Mutating a nanobody against a molluscan 3D domain-containing protein

The target, a 3D domain-containing protein from Mollusca: MMLTKILVAVCFSVVASDTLDCSGRHRYSSHGTGYYPAADATGGGFYDRLGHPLHTLQDFLEGKAQWVSVAMDRYAHILYGKSLCIPQLNHKYNRIIPFKVVDSGSAVDHKGYGRIDICTRSQHDSYDSTINGPLTLVFRI

The starting nanobody: QLQLVESGGGLVQAGGSMRLSCAASRNIIIYVMGWHRQAPGKQRELVAKILDETTNYADSVKGRFTISRDNTKNTVYLQMNSLKVEDTAVYYCAAELSAKQPAYWGQGTQVTVSS

Backbone model:
Amino acid sequence: MMLTKILVAVCFSVVASDTLDCSGRHRYSSHGTGYYPAADATGGGFYDRLGHPLHTLQDFLEGKAQWVSVAMDRYAHILYGKSLCIPQLNHKYNRIIPFKVVDSGSAVDHKGYGRIDICTRSQHDSYDSTINGPLTLVFRI
Amino acid sequence: QLQLVESGGGLVQAGGSMRLSCAASRNIIIYVMGWHRQAPGKQRELVAKILDETTNYADSVKGRFTISRDNTKNTVYLQMNSLKVEDTAVYYCAAELSAKQPAYWGQGTQVTVSS
Repeated sequence: MMLTKILVAVCFSVVASDTLDCSGRHRYSSHGTGYYPAADATGGGFYDRLGHPLHTLQDFLEGKAQWVSVAMDRYAHILYGKSLCIPQLNHKYNRIIPFKVVDSGSAVDHKGYGRIDICTRSQHDSYDSTINGPLTLVFRI
Repeated sequence: QLQLVESGGGLVQAGGSMRLSCAASRNIIIYVMGWHRQAPGKQRELVAKILDETTNYADSVKGRFTISRDNTKNTVYLQMNSLKVEDTAVYYCAAELSAKQPAYWGQGTQVTVSS
């Protein structure tokens, strides 16, 4: 009983720490920005490049979405739906946050992995200081 | 400018199959490619879109139509199986950089499904 409780606590601690730090072979230094769904085209609309609804970071944090939409350079040959992890954001929210590359735009195009645009619920949320700073992009495959 | 030319339309009996082709004048790898259709007296509607290996289909065509692309030939295809009279329309090829921006359009090809 006592040994089982110790093993469970250690396992949870180790798994949570490693997961928040993200593990993966392909790591890139990037700079983030935020964007948000809006009715006009300048705000990116409500849909991604393929016409699927955008998933905001706040919707994920509230359990309304299973992953978060991001935009990256369409010329970098990153496949639609490619998953990535961002340790700075995992640590900020103490959560495992799955991001998927489903969008692009002028802010990220031709920047390679050096820029990423993270979908947030509103203009206010898009100004988050962690989002608008240095981010590590971790791709598992 | 990107130019799109559809081919492969015509008359087909209900239950039959048809394959549409769309030839693009330049490389299409960065574009969301798609097919739309317009039946008489109706608004143009999405049929299918493709970006990389991911597709998006209208509910009315799921399981019957398949969109595919060959980037080496700058060509997009629409394989249409189990055709219904309700599929009768002019079919348009489209290319767009995102769903939020105006598309480049082909001139369209008529598909007529007879019972």

The site is a set of target loops offering basic Arg49 and Arg74, acidic Asp103, and nonpolar surface at Leu50, Tyr75, Leu79 and Tyr80. Numbering runs sequentially along each chain, not by an antibody scheme, and all mutations are in the nanobody. Every structure and binding outcome here comes from computation, not experiment.

Q: Ile30 touches target Arg49, Arg74 and Tyr75, Asn56 hydrogen-bonds to target Leu50's backbone, and Ala103 has no steady partner. Does the I30L, N56D, A103Y mutant retain less affinity than the starting design?

A: Yes, it is predicted to retain less. It cannot be placed reliably on the target, so no contact explains the loss.

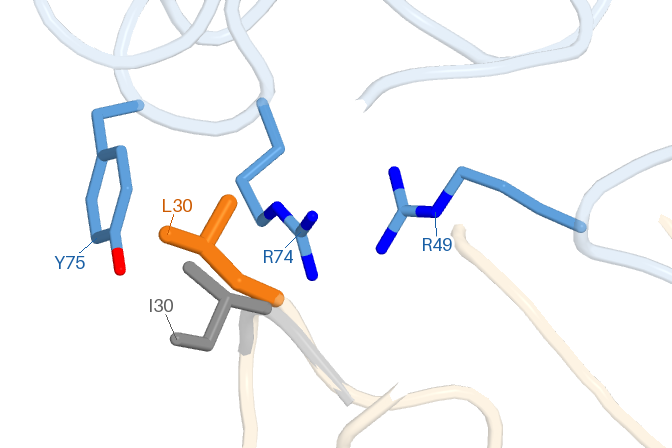
I30L overlaid on the earlier pose, with the old side chain gray, the new one orange, and target Arg49, Arg74 and Tyr75 blue. These views use one predicted model apiece and draw its polar contacts as dashes; some don't hold up in repeat predictions, and the text doesn't count them.

Q: Could N56D alone, replacing the CDR2 amide bonded to target Leu50, weaken the interaction?

A: Unlikely; it should strengthen it greatly, and this becomes the running best. Asp56 hydrogen-bonds to and rests against target His52, while nanobody Val32 and Lys49 gain contact with target Leu50. A carboxylate probably suits the histidine better than a neutral amide does.

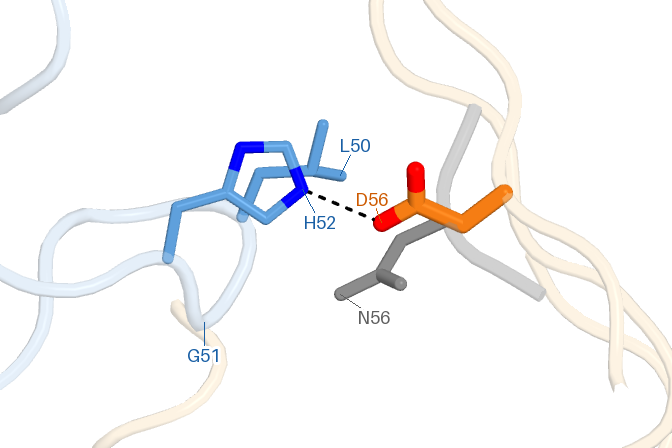
N56D beside target Leu50, Gly51 and His52.

Q: Val32 in CDR1 leans on target Leu50. Does V32A weaken binding?

A: Yes, the predicted drop is large. Ala32 only grazes target Arg49, and nanobody Asp56, Leu97 and Ser98 lose contacts too. With these neighbours, the shorter side chain may unsettle the wider fit.

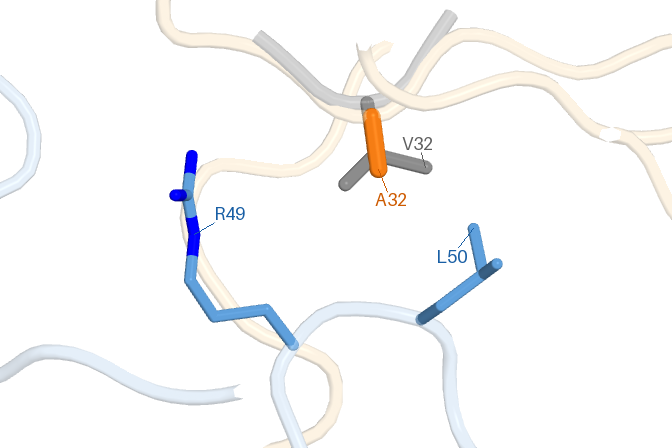
V32A beside target Arg49 and Leu50.

Q: In CDR3, Glu96 has no steady partner, Leu97's backbone bonds to target Arg49 and Arg74, and Lys100 reaches target Gly44, Tyr47 and Asp103. Does the E96R, L97S, K100R mutant retain less affinity than the running best?

A: No, it is predicted to hold more, and all three mutations carry forward. Arg96 makes no steady contact, Ser97 keeps the backbone bond to target Arg74, and Arg100 lies against target Gly44. The contacts thin out, so they do not explain the gain.

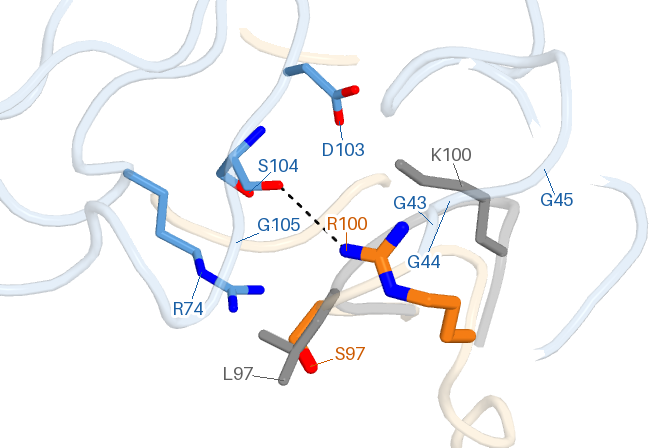
K100R and L97S near target Gly44, Arg74 and Asp103.

Q: Asp56 hydrogen-bonds to target His52. Could D56S weaken the interaction?

A: Yes, it is expected to weaken it sharply. Ser56 finds no lasting partner, probably because it is uncharged and too short to reach the histidine.

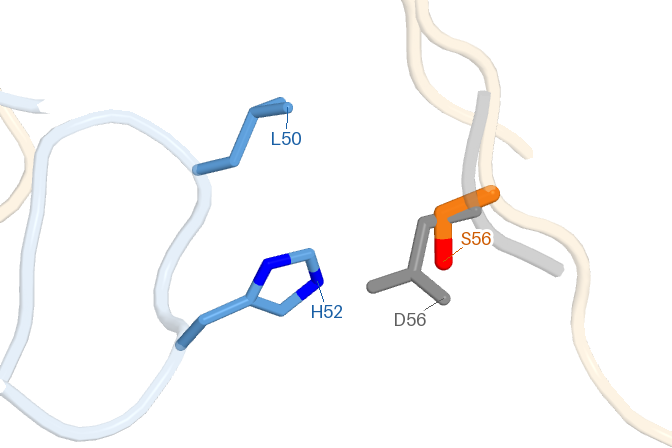
D56S beside target Leu50 and His52.

Q: Thr54 in CDR2 sits against target Leu50 and Tyr80. Does T54M weaken binding?

A: Yes, it does in the prediction. Met54 touches the same pair, so the contacts give no clear reason, though a long side chain may fit less comfortably.

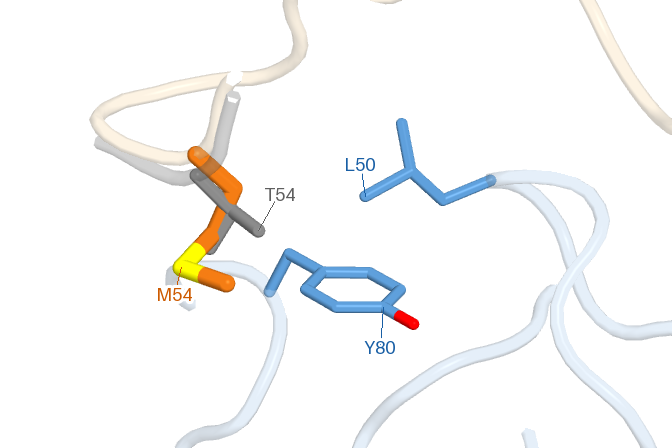
T54M beside target Leu50 and Tyr80.

Q: Arg100 rests on target Gly44. Does the R100S mutant retain less affinity than the running best?

A: No, its predicted affinity is about the same, and Arg100 stays. Ser100 has no steady contact, suggesting that the arginine adds little in this version of the interface.

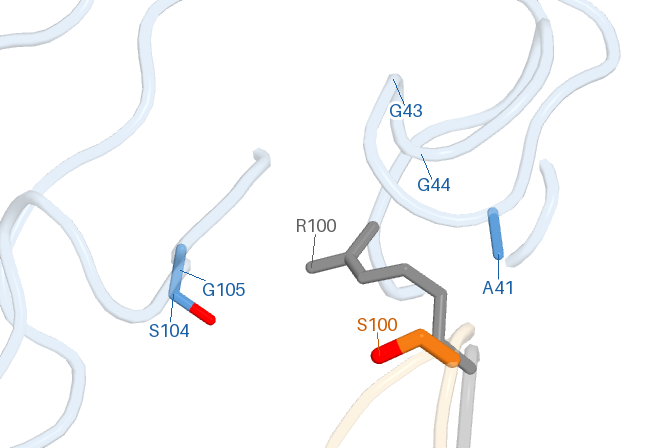
R100S near target Gly43, Gly44 and Ser104.

Q: Lys49 holds target Leu50, Leu51 lies against target Arg49 and Tyr80, and Arg100 meets target Gly44. Could K49W, L51E and R100Y weaken the interaction?

A: Yes, a large loss is predicted, with no dependable binding geometry. Added bulk or a charge at a nonpolar contact could be responsible, but the effects cannot be separated.

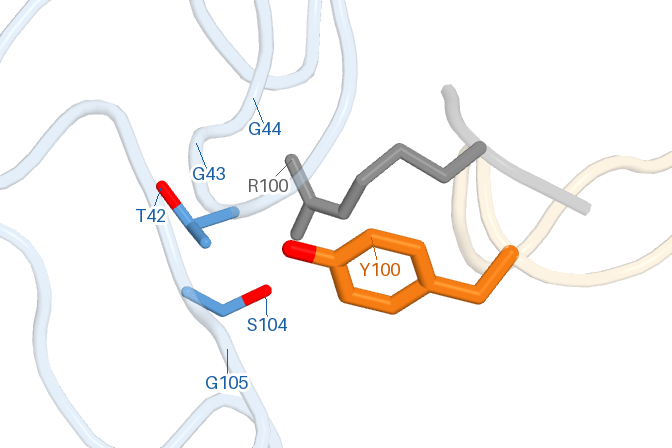
R100Y overlaid on the earlier pose, near target Gly44 and Ser104.

Q: Asp52 touches target Leu79 and Tyr80, bonding to the latter's backbone, while Ser97 bonds to target Arg74 and Arg100 meets target Gly44. Do D52V, S97Y and R100M weaken binding?

A: Yes, predicted binding falls steeply, and the mutant's placement is uncertain. Valine cannot make aspartate's side-chain hydrogen bond, which is one possible cause.

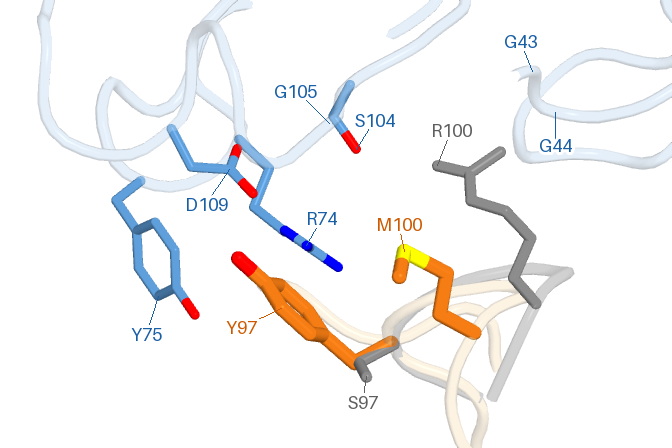
R100M and S97Y overlaid on the earlier pose, near target Gly44, Arg74 and Tyr75.

Q: Ile30 contacts target Arg49, Arg74 and Tyr75, Val32 brushes target Arg49 and Leu50, and Ser97 bonds to target Arg74. Does the I30L, V32I, S97R mutant retain less affinity?

A: No, it is predicted to retain about the same, and is not kept. Leu30 loses target Arg74, Ile32 settles against target Leu50, and Arg97's backbone bonds to target Arg49. Repulsion between Arg97 and target Arg74 may offset the added packing.

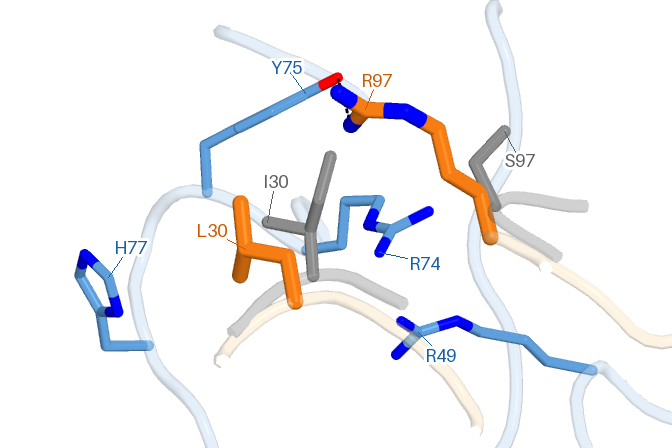
I30L and S97R near target Arg49, Arg74 and Tyr75.

Q: Val32 skims target Arg49 and Leu50, Glu53 grazes target Leu79, and Thr54 sits against target Leu50 and Tyr80. Could V32A, E53D and T54S weaken the interaction?

A: Unlikely; they should strengthen it, and this becomes the running best. Ala32 and Asp53 remain marginal, and Ser54 keeps only target Tyr80. Elsewhere, Leu51 gains target Leu50, Ser97 adds a hydrogen bond to target Arg74, and Ala99 reaches target Gly44. The smaller side chains may together let the loops reseat. V32A alone was costly earlier, so its effect seems to depend on context.

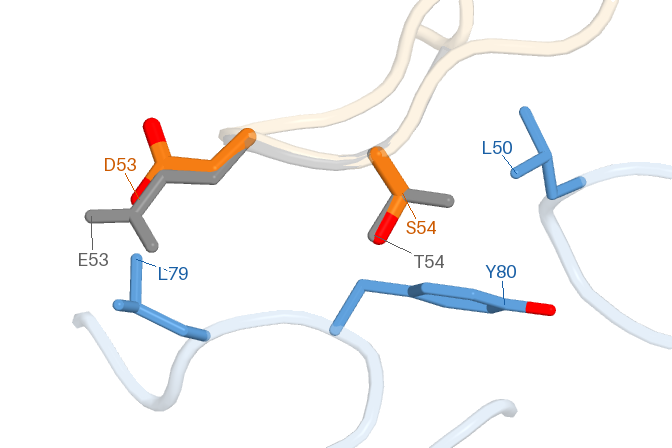
T54S and E53D beside target Leu50, Leu79 and Tyr80.

Q: Asp53 brushes target Leu79, Asp56 holds target His52, and Ser97 bonds to target Arg74. Do D53E, D56Y and S97R weaken binding?

A: Yes, the prediction is far weaker, with no reliable arrangement. Losing the histidine's acidic partner and bringing like charges together may both contribute.

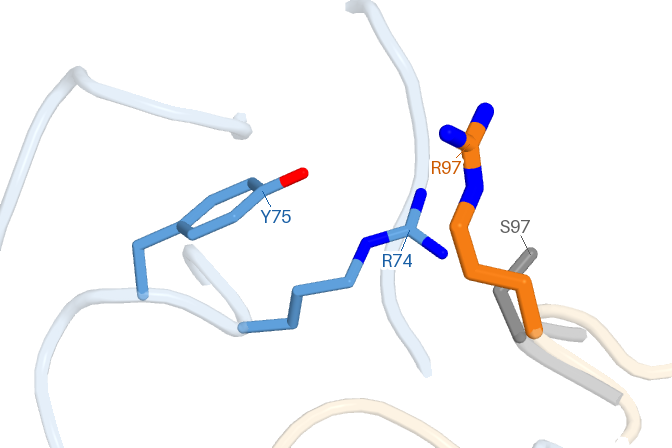
S97R overlaid on the earlier pose, near target Arg74 and Tyr75.

Q: Ile50 hardly reaches target Leu50, Ser54 meets target Tyr80, and Ala99 nestles against target Gly44 and Tyr47. Does the I50F, S54L, A99T mutant retain less affinity?

A: Yes, it is predicted to retain far less, and its contacts are unresolved. All three side chains grow, so crowding is plausible.

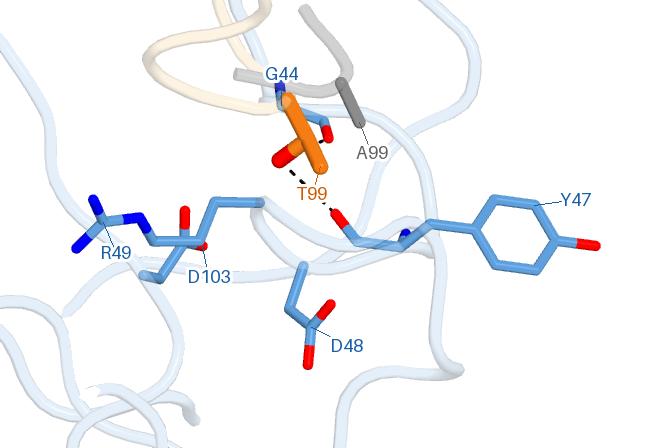
A99T near target Gly44, Tyr47 and Arg49.

Q: Ile50 skims target Leu50, and Asp56 holds target His52. Arg100 now lies along target Gly44 and Gly45, bonds to the backbones of target Tyr47 and Ser104, and forms a salt bridge with target Asp103. Could I50W, D56F and R100S weaken the interaction?

A: Yes, they are expected to weaken it greatly. No trustworthy complex emerges, perhaps because two polar anchors vanish as aromatic bulk arrives.

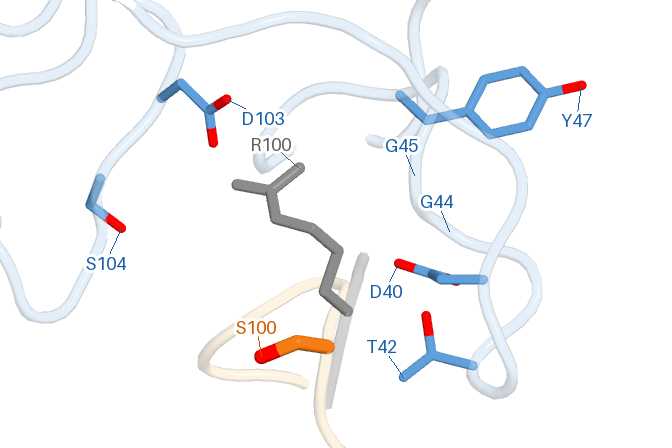
R100S overlaid on the earlier pose, near target Gly44, Tyr47 and Asp103.

Q: Asp56 both bonds to and presses against target His52. Does D56T weaken binding?

A: Yes, modelled binding drops. Thr56 keeps the hydrogen bond but lacks the packing and the charge, which probably makes it only a partial substitute.

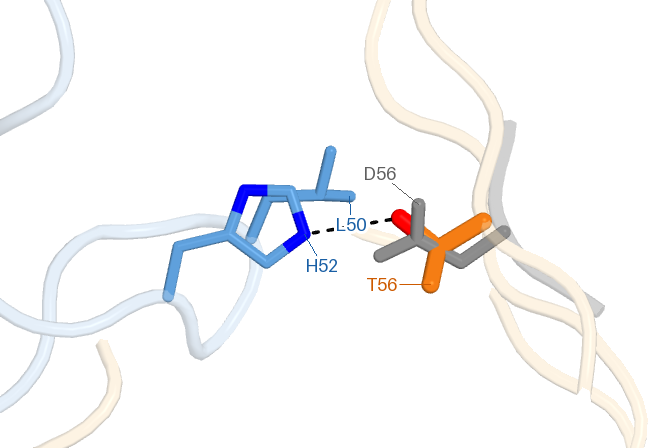
D56T beside target Leu50 and His52.

Q: Leu51 in CDR2 fits against target Arg49, Leu50 and Tyr80. Does the L51Y mutant retain less affinity than the running best?

A: Yes, its predicted affinity is far lower, and it has no convincing placement. The rigid tyrosine ring may be too large for this space.

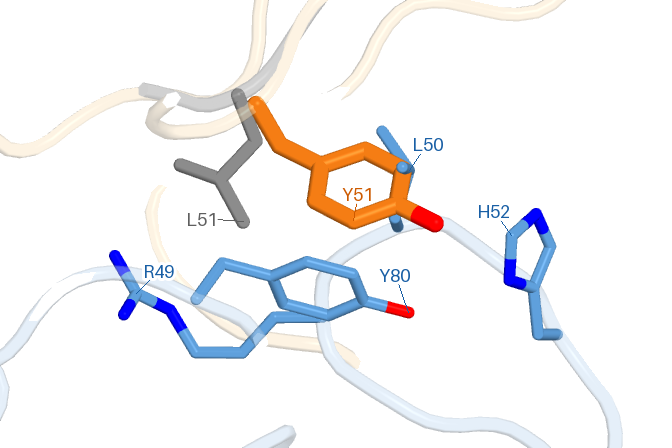
L51Y overlaid on the earlier pose, near target Arg49, Leu50 and Tyr80.

Q: Arg100 links target Gly44, Gly45, Tyr47, Asp103 and Ser104. Could R100K weaken the interaction?

A: Yes, it is expected to. Lys100 keeps only target Gly44, and Ser97 loses a hydrogen bond to target Arg74. Once this network has formed, it seems to need arginine's broad hydrogen-bonding group as well as its charge.

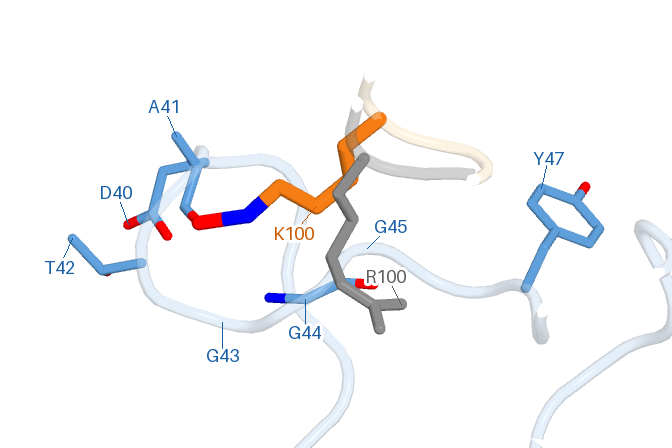
R100K near target Gly44, Gly45 and Tyr47.

Q: Does L51G, removing the side chain that meets target Arg49, Leu50 and Tyr80, weaken binding?

A: Yes, the computed loss is large, and the geometry becomes uncertain. Glycine probably leaves a gap and loosens CDR2.

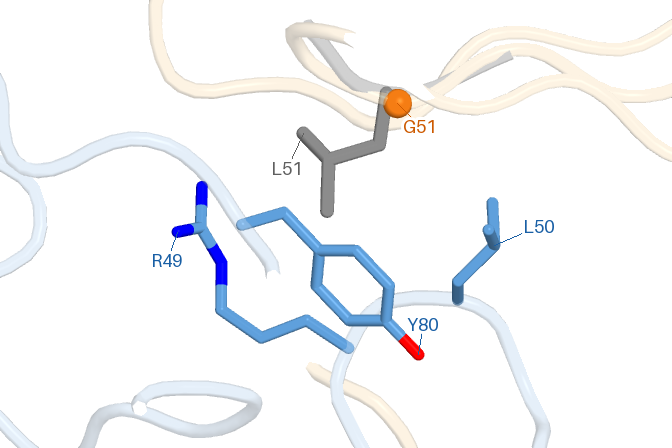
L51G overlaid on the earlier pose, near target Arg49, Leu50 and Tyr80.

The overall best carries V32A, E53D, T54S, N56D, E96R, L97S and K100R. Its interface is confidently modelled, and it is predicted to bind far better than the start.

Its sequence: QLQLVESGGGLVQAGGSMRLSCAASRNIIIYAMGWHRQAPGKQRELVAKILDDSTDYADSVKGRFTISRDNTKNTVYLQMNSLKVEDTAVYYCAARSSARQPAYWGQGTQVTVSS

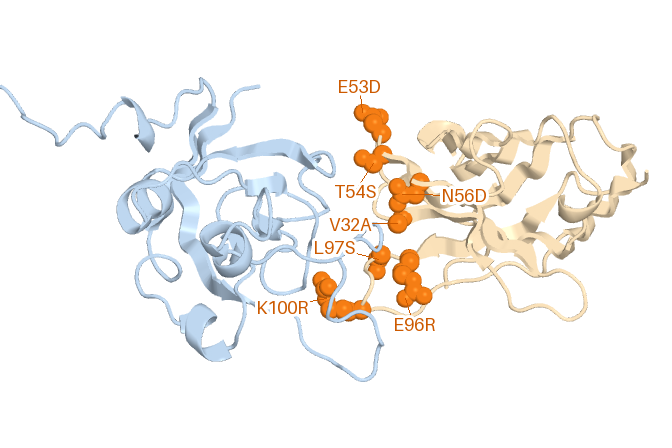
The whole final complex, with the target pale blue, the nanobody pale orange, and side chains that differ from the start as orange spheres.

The predictions favor a binder anchored through CDR2, with aspartate at 56 for target His52 and a medium-sized nonpolar leucine at 51 against target Arg49, Leu50 and Tyr80. Small side chains appear to suit 54 and 99. In CDR3, Ser97 hydrogen-bonds to target Arg74, and arginine is preferred at 100 once it reaches target Asp103 and the nearby backbone. Nanobody Ile30, Lys49 and Asp52 supply further packing and hydrogen bonds, though none is tested alone.

The predictions disfavor removing the carboxylate at 56, putting tyrosine or glycine at 51, lengthening 54, or adding bulk at several contacts together. They support alanine at 32 only alongside other mutations, so a side chain is best judged together with its neighbours.